# Minibinder design against a Microvirga DUF930 domain-containing protein

Target sequence: MEKSLDRLEPVTRMMEICGIKAGEELRRERAYKAVNRVVVDAIEAPEIDNNVVAGTGGAFRHKGHWYQLQFECTLTEDQRSAVSVDFVVGDEIPEAQWEDYGLWK

Starting minibinder: MTLEEKLKIIKDYKEKLIEVYDKSDDPDASGALVLLGYFSKEELEKAFKAVEEIKKEYPEVYEKLLKKHFLKDLEIAKKLFQ

Predicted complex (target, then binder):
């Protein structure tokens, strides 16, 4: 990550940082090495408490399909870097539901 | 530009974004950073203008478009573009 996210409002910044970190952690697993997009609020908004962003309504894109993502993202105390993401991969999101969640083909 | 022309610009942007994801070996998970790295300044400015004009002239169309996460990525990219 070479471009600064510092110009974003804090909530937006934290969500972008956590999406990036979640993608990195997913790609460490062979089954998900082609993940190329994470949307942390696709199905529902995450909860944010100080330096923790957690939700069950995220989604990630892998090989042209979307999957539900449960995650807990911990940031540094200044909320400008991700320390860790724990995640649980959920079910594939049926294509009929993508438009409802603002996801693309 | 007409509304139809503006929507075509957005459609063309979406098609390129999907193509970038399908061809890239290791794209960033953040859509905004993908936009800043893979689209030209001219392509981004054209898309930004189209969305801004729809927001101003057709707010009900804009609200439906904003629910699409690729347009949310474009809005975030606009904030970072400067």
């Amino acid at each position: 990550m070479e471009k600064s996210l510092d110009r974003l409002e804090p909530v937006t910044r934290m969500m972008e940082i956590c999406g990036i970190k979640a993608g990195e952690e997913l790609r460490r697993e062979r089954a998900y090495k082609a993940v190329n997009r994470v949307v942390v609020d696709a199905i529902e908004a995450p909860e944010i408490d100080n330096n923790v962003v957690a939700g069950t309504g995220g989604a990630f894109r892998h090989k042209g399909h979307w999957y539900q993502l449960q995650f807990e993202c911990t940031l540094t105390e200044d909320q400008r870097s991700a320390v860790s993401v724990d995640f649980v991969v959920g079910d594939e999101i049926p294509e009929a539901q993508w438009e409802d969640y603002g996801l693309w083909k | 530009m007409t509304l139809e022309e503006k929507l075509k610009i957005i459609k063309d942007y979406k098609e390129k974004l999907i193509e970038v994801y399908d061809k890239s070996d290791d794209p960033d998970a953040s859509g905004a950073l993908v936009l800043l790295g893979y689209f030209s300044k001219e392509e981004l400015e054209k898309a930004f203008k189209a969305v801004e004009e729809i927001k101003k002239e057709y707010p009900e169309v804009y609200e439906k478009l904003l629910k699409k996460h690729f347009l949310k990525d474009l809005e975030i990219a606009k904030k970072l573009f400067q």

All structures and binding changes described here came from computational prediction, not from laboratory measurement.

## Binder helices 2 and 5

The first candidate, H69->W + I76->K, gave a predicted loss against the starting design, which remained the reference. Binder H69 had lain against target V39, D41 and G102 and hydrogen-bonded to the backbone at Y101 and G102, while I76 had rested on target L8, T12 and E16. The candidate could not be placed reliably, so neither replacement could be singled out.

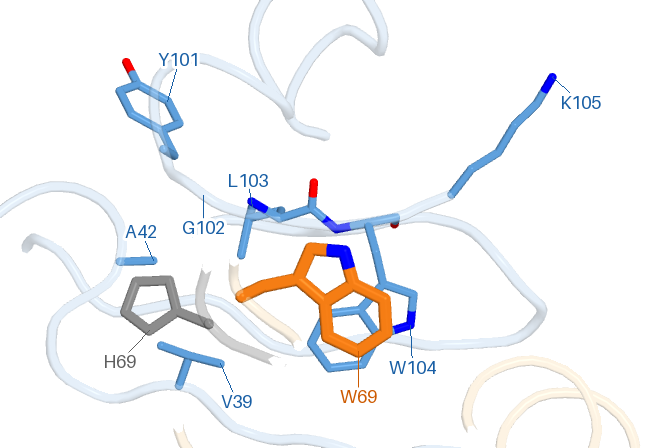
H69->W laid onto the earlier pose near target V39, Y101 and G102, with the old side chain gray, the new one orange and target residues blue. The close-ups each come from a single predicted structure, whose polar contacts are dashed; the text goes by what most predictions agree on, which may be fewer bonds.

G31->Y + D73->W also underperformed in silico and left the binding mode uncertain. Binder G31 had only grazed target R37, but D73 had formed a salt bridge with it, despite lying near the like-charged target E16. Losing that bridge or crowding the site with two aromatic rings may have been responsible.

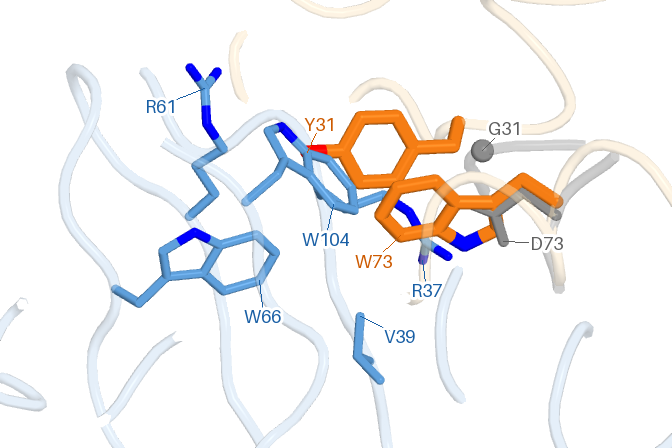
G31->Y + D73->W laid onto the earlier pose near target R37, V39 and W104.

With G31->P + L33->S, computed binding went down, again without a dependable model of the complex. Binder L33 had covered target M1 and L5, a hydrophobic job that serine does poorly, and proline may have disturbed helix 2.

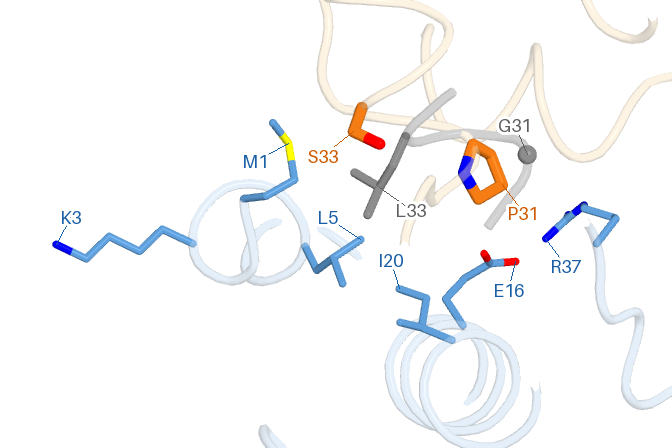
G31->P + L33->S with target M1, L5 and R37.

## Binder helix 1 and target W104

Y21->A brought a large predicted gain and became the reference. The binder's tyrosine had packed against target N36, R37 and W104. Alanine kept the W104 contact and the backbone hydrogen bond to N36. Meanwhile, binder L17 reached W104, D22 gained a hydrogen bond to N36, and A29 settled against R37. The bulky ring had probably kept its neighbors from seating closely.

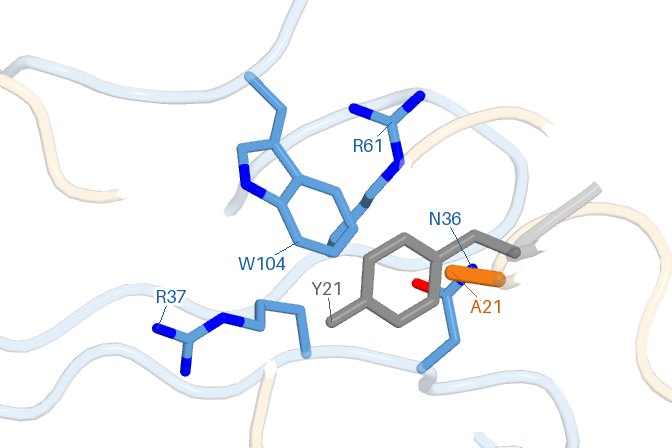
Y21->A with target N36, R37 and W104.

Predicted affinity was far lower for L17->R + L36->A, and no trustworthy pose emerged. Binder L17 had just joined the packing around target W104, whereas L36 only brushed target K3. A charge beside the tryptophan was a plausible cause, though shortening L36 could also have harmed the binder's fold.

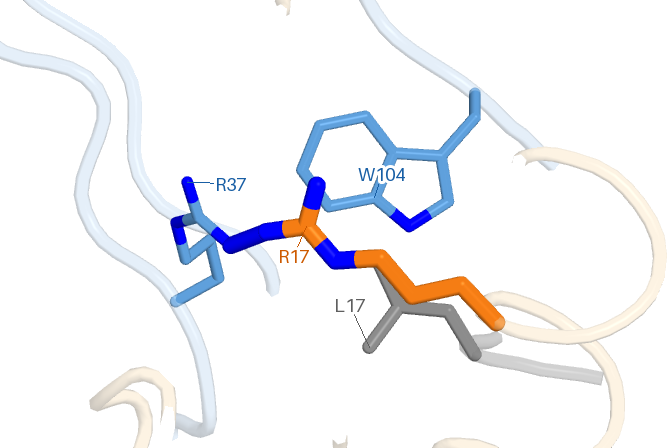
L17->R with target R37 and W104.

## The binder's first loop and helix 5

A29->L + K79->V was expected to be a stronger binder and took over as the reference. Binder A29 had contacted target R37 and V38, partly through backbone hydrogen bonds. Leucine instead lay between target helix residues I20, G23, E24 and R27 and the nearby V35 and N36. Binder V79 gave up lysine's salt bridge to target E9, but kept L8 and added packing and a backbone hydrogen bond with R7. Broader nonpolar contact probably helped, although the replacements were not tested separately.

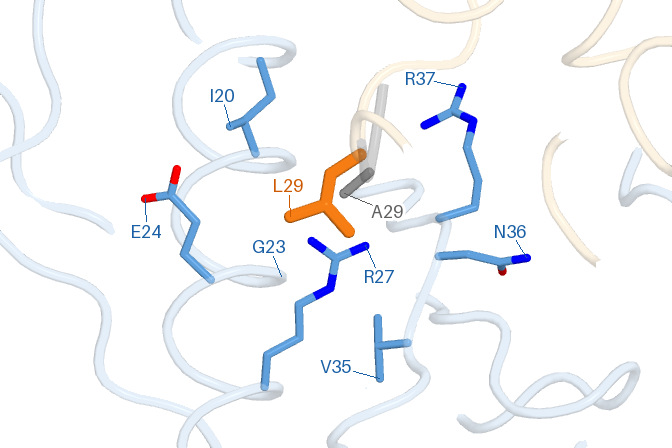
A29->L with target I20, G23, E24, R27, V35 and N36.

Computed binding went up with K14->Q + I76->K, making this candidate the reference. Binder Q14 barely reached target W104, where lysine had made no lasting contact. K76 preserved isoleucine's packing on target L8 and T12 and added packing and a salt bridge with E16, although it sat near the positive R37 and binder K72 lost its bridge to target D41. Lysine's long stem and charged tip seemed to suit this mixed surface. The same replacement had been in the first candidate, so that predicted loss may have reflected H69->W or the earlier background.

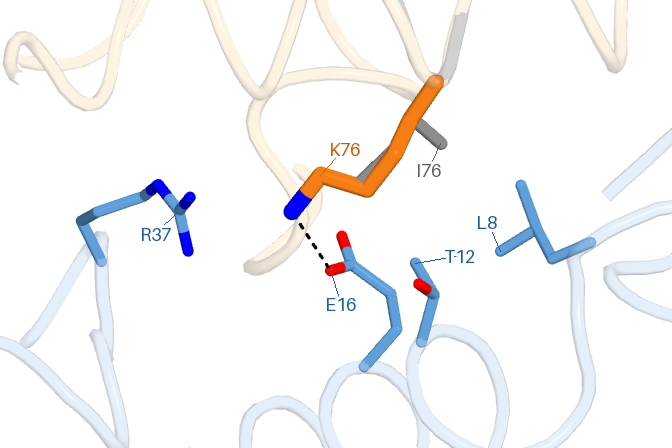
I76->K with target L8, T12, E16 and R37.

## Around target W104 and the E16–R27 helix

I18->M + V51->L produced a large predicted loss. Binder M18 still lay on target W104, but L17 and A21 no longer did, and position 51 stayed off the interface. Either the flexible methionine or an internal shift caused by L51 may have loosened the group around the tryptophan.

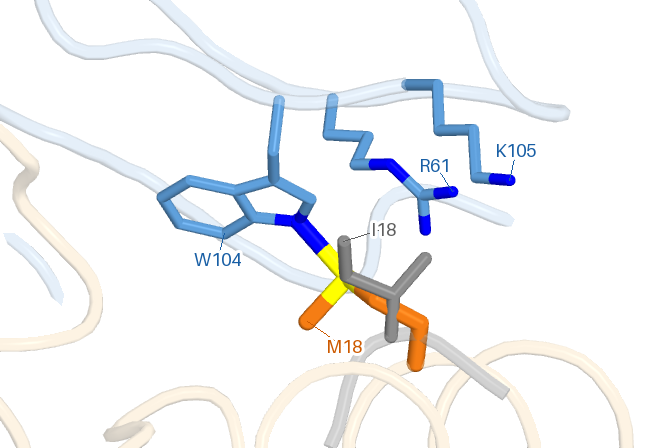
I18->M with target R61, W104 and K105.

G31->Q + V79->W underperformed badly in silico. Binder Q31, like glycine, made only glancing contacts, and W79 merely skimmed target R7 where valine had packed on R7 and L8. The binder's first loop also lost its contacts from D26 to target R27, P27 to N36 and L29 to I20, suggesting that the added bulk had shifted the binder.

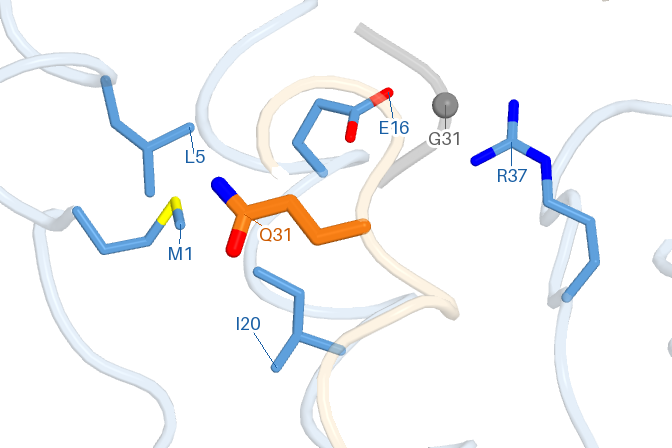
G31->Q with the old binder laid onto the new pose, near target E16, I20 and R37.

S30->R alone sent computed binding sharply down. The binder's serine had hydrogen-bonded to target E16 and packed on E16 and I20. Arginine retained only I20 and formed no salt bridge with the glutamate. The same loop contacts disappeared, while binder P27 moved against target R27 and binder D28 approached the like-charged target E24. The site apparently needed a small hydrogen-bonding group more than an opposite charge.

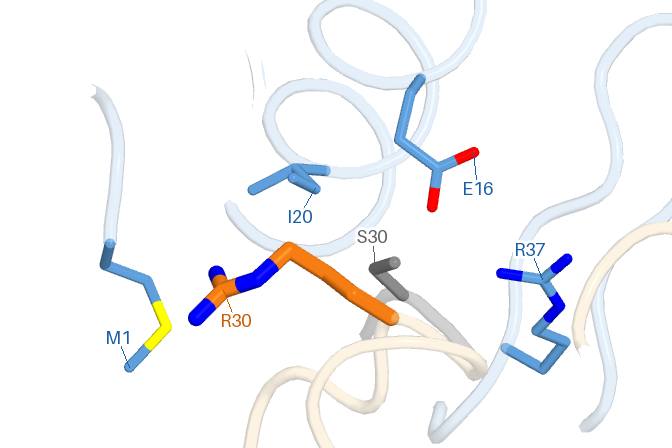
S30->R with target E16, I20 and R37.

I18->N + A32->E was expected to be a much weaker binder, and its placement was unresolved. Polar asparagine replaced a hydrophobic partner of target W104, and glutamate put a negative charge where binder A32 had grazed target E16. Either could have been unfavorable.

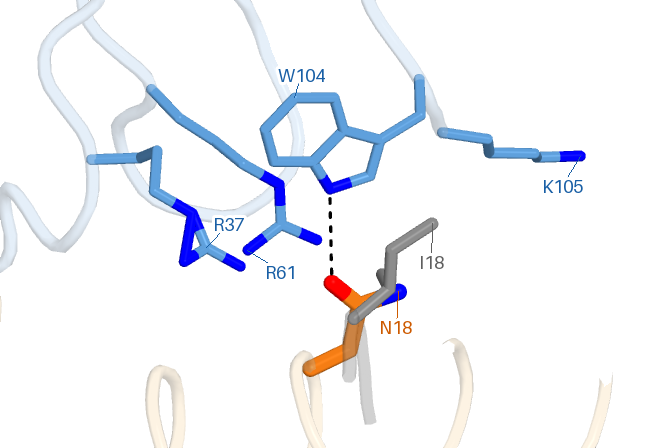
I18->N with target R37, R61 and W104.

## Contacts near target R7 and R61

Q82->N left predicted affinity essentially unchanged and was not carried forward. The binder's terminal residue went from a light touch on target R7 to a backbone hydrogen bond, which evidently added little.

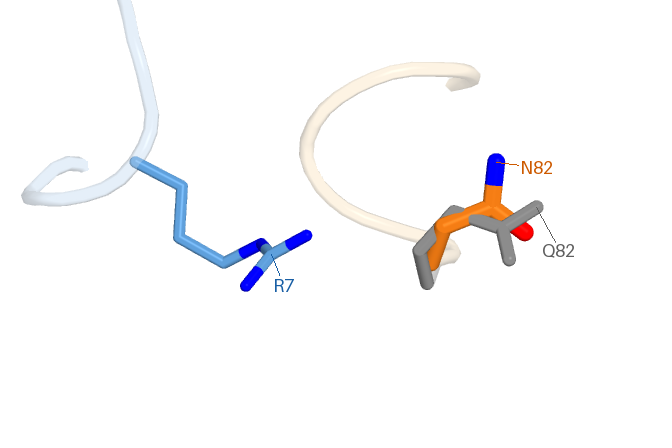
Q82->N with target R7.

A predicted loss followed D22->N. The binder's aspartate had made a salt bridge with target R61 and a hydrogen bond to N36, whereas asparagine kept only a hydrogen bond to R61. Since the two side chains are similar in size, the charge probably mattered.

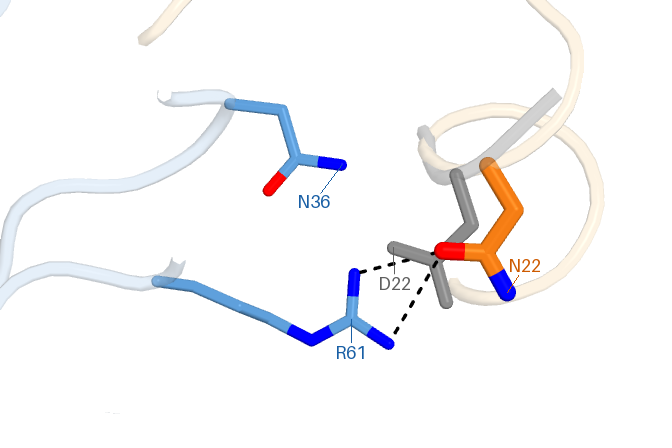
D22->N with target N36 and R61.

V79->I performed about the same in silico, so valine stayed. Both binder side chains packed on target R7 and L8, suggesting room for an extra carbon but no benefit from it.

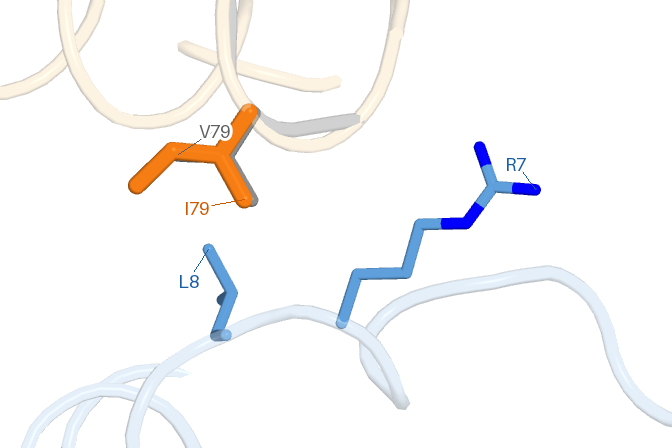
V79->I with target R7 and L8.

## Around target L5 and N36

Computed binding fell steeply with D28->G + L33->P. Binder position 28 remained peripheral, and P33 kept leucine's contact with target L5 while adding M1. However, binder D26 lost target R27, P27 lost N36 and L29 lost E24. A more flexible loop or a proline-distorted helix 2 could have displaced them.

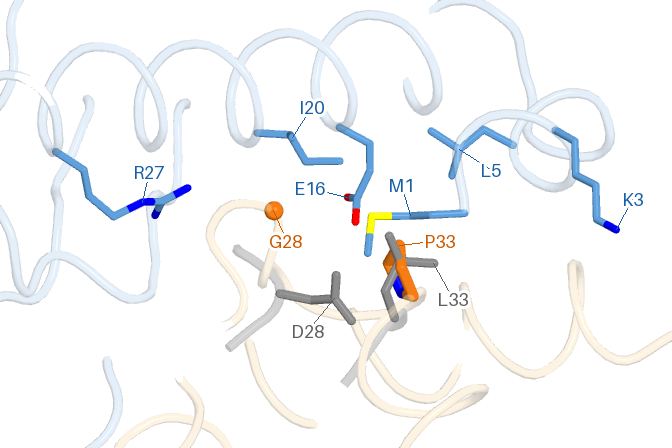
D28->G + L33->P with target M1, L5 and R27.

D22->S + G31->D gave a large predicted loss. Binder S22 lost aspartate's bonds to target N36 and R61. New salt bridges, from binder D31 to target R37 and from binder K68 to target E99, did not compensate. Binder L17 also left target W104, and D26 and P27 lost their hold on target R27 and N36.

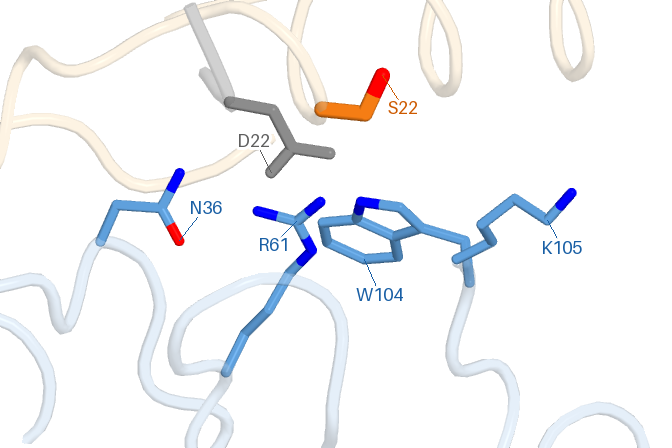
D22->S with target N36, R61 and W104.

For L80->Y, predicted affinity was much lower. The binder's leucine had packed on target L5 and L8, but tyrosine lay on S4 and L5 instead. The distant loop contacts of binder D26, P27 and L29 with target R27, N36 and I20 vanished too, suggesting that the larger ring altered how the whole binder sat.

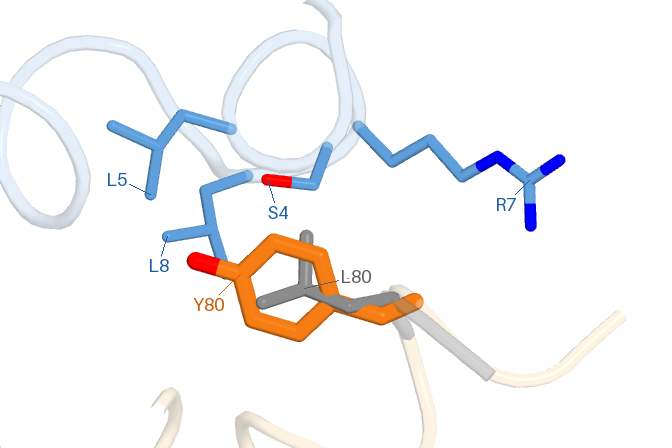
L80->Y with target S4, L5 and L8.

D28->Q + K72->V underperformed in silico. Binder position 28 still only brushed target N36, V72 lost lysine's faint contact with target D41, and binder H69 stopped packing on D41. These small changes did not clearly explain the result.

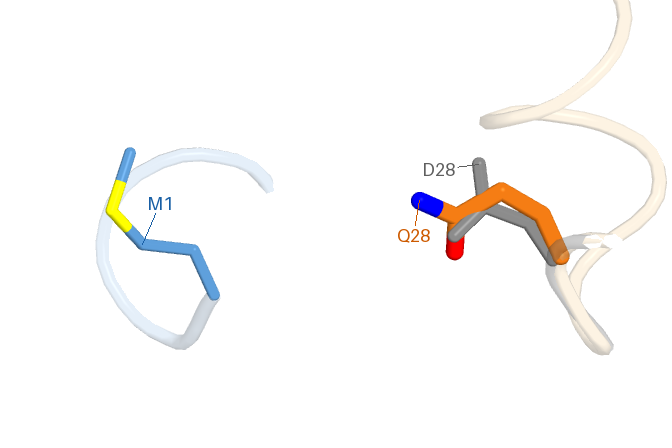
D28->Q with target M1.

## What the target wants from a binder

The best design combined K14->Q + Y21->A + A29->L + I76->K + K79->V. It far outperformed the starting design in silico, and its interface was modelled with confidence.

Final sequence: MTLEEKLKIIKDYQEKLIEVADKSDDPDLSGALVLLGYFSKEELEKAFKAVEEIKKEYPEVYEKLLKKHFLKDLEKAKVLFQ

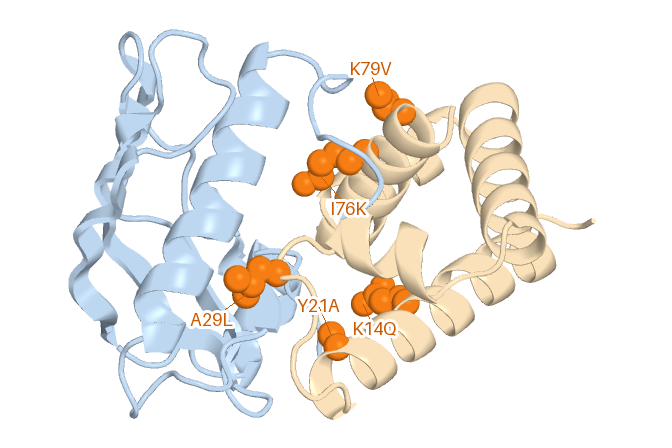
The final complex, with the target pale blue, the binder pale orange and side chains differing from the start as orange spheres.

The predictions favored hydrophobic binder residues L17 and I18 around target W104, with a small alanine at 21 and a negative D22 for target R61 and N36. In the binder's first loop, they favored L29 between the target's helix and strand, and a small S30 bonded to target E16. Binder D26 and P27 held target R27 and N36, contacts that many of the largest predicted losses lacked.

Along binder helix 5, the favored design kept H69 against the target backbone at Y101 and G102, and paired D73 with target R37 and K76 with target E16. Medium-sized aliphatic side chains suited the target's L5, R7 and L8 patch: leucine at binder positions 33 and 80, and valine or isoleucine at 79.

The clearest things to avoid, according to the predictions, were tyrosine at binder position 21 or 80, arginine at 30 and loss of the charge at 22. Every candidate that replaced G31, I18 or L33, or introduced tryptophan into helix 5, also showed a predicted loss, but each carried a second replacement, so those warnings were less certain.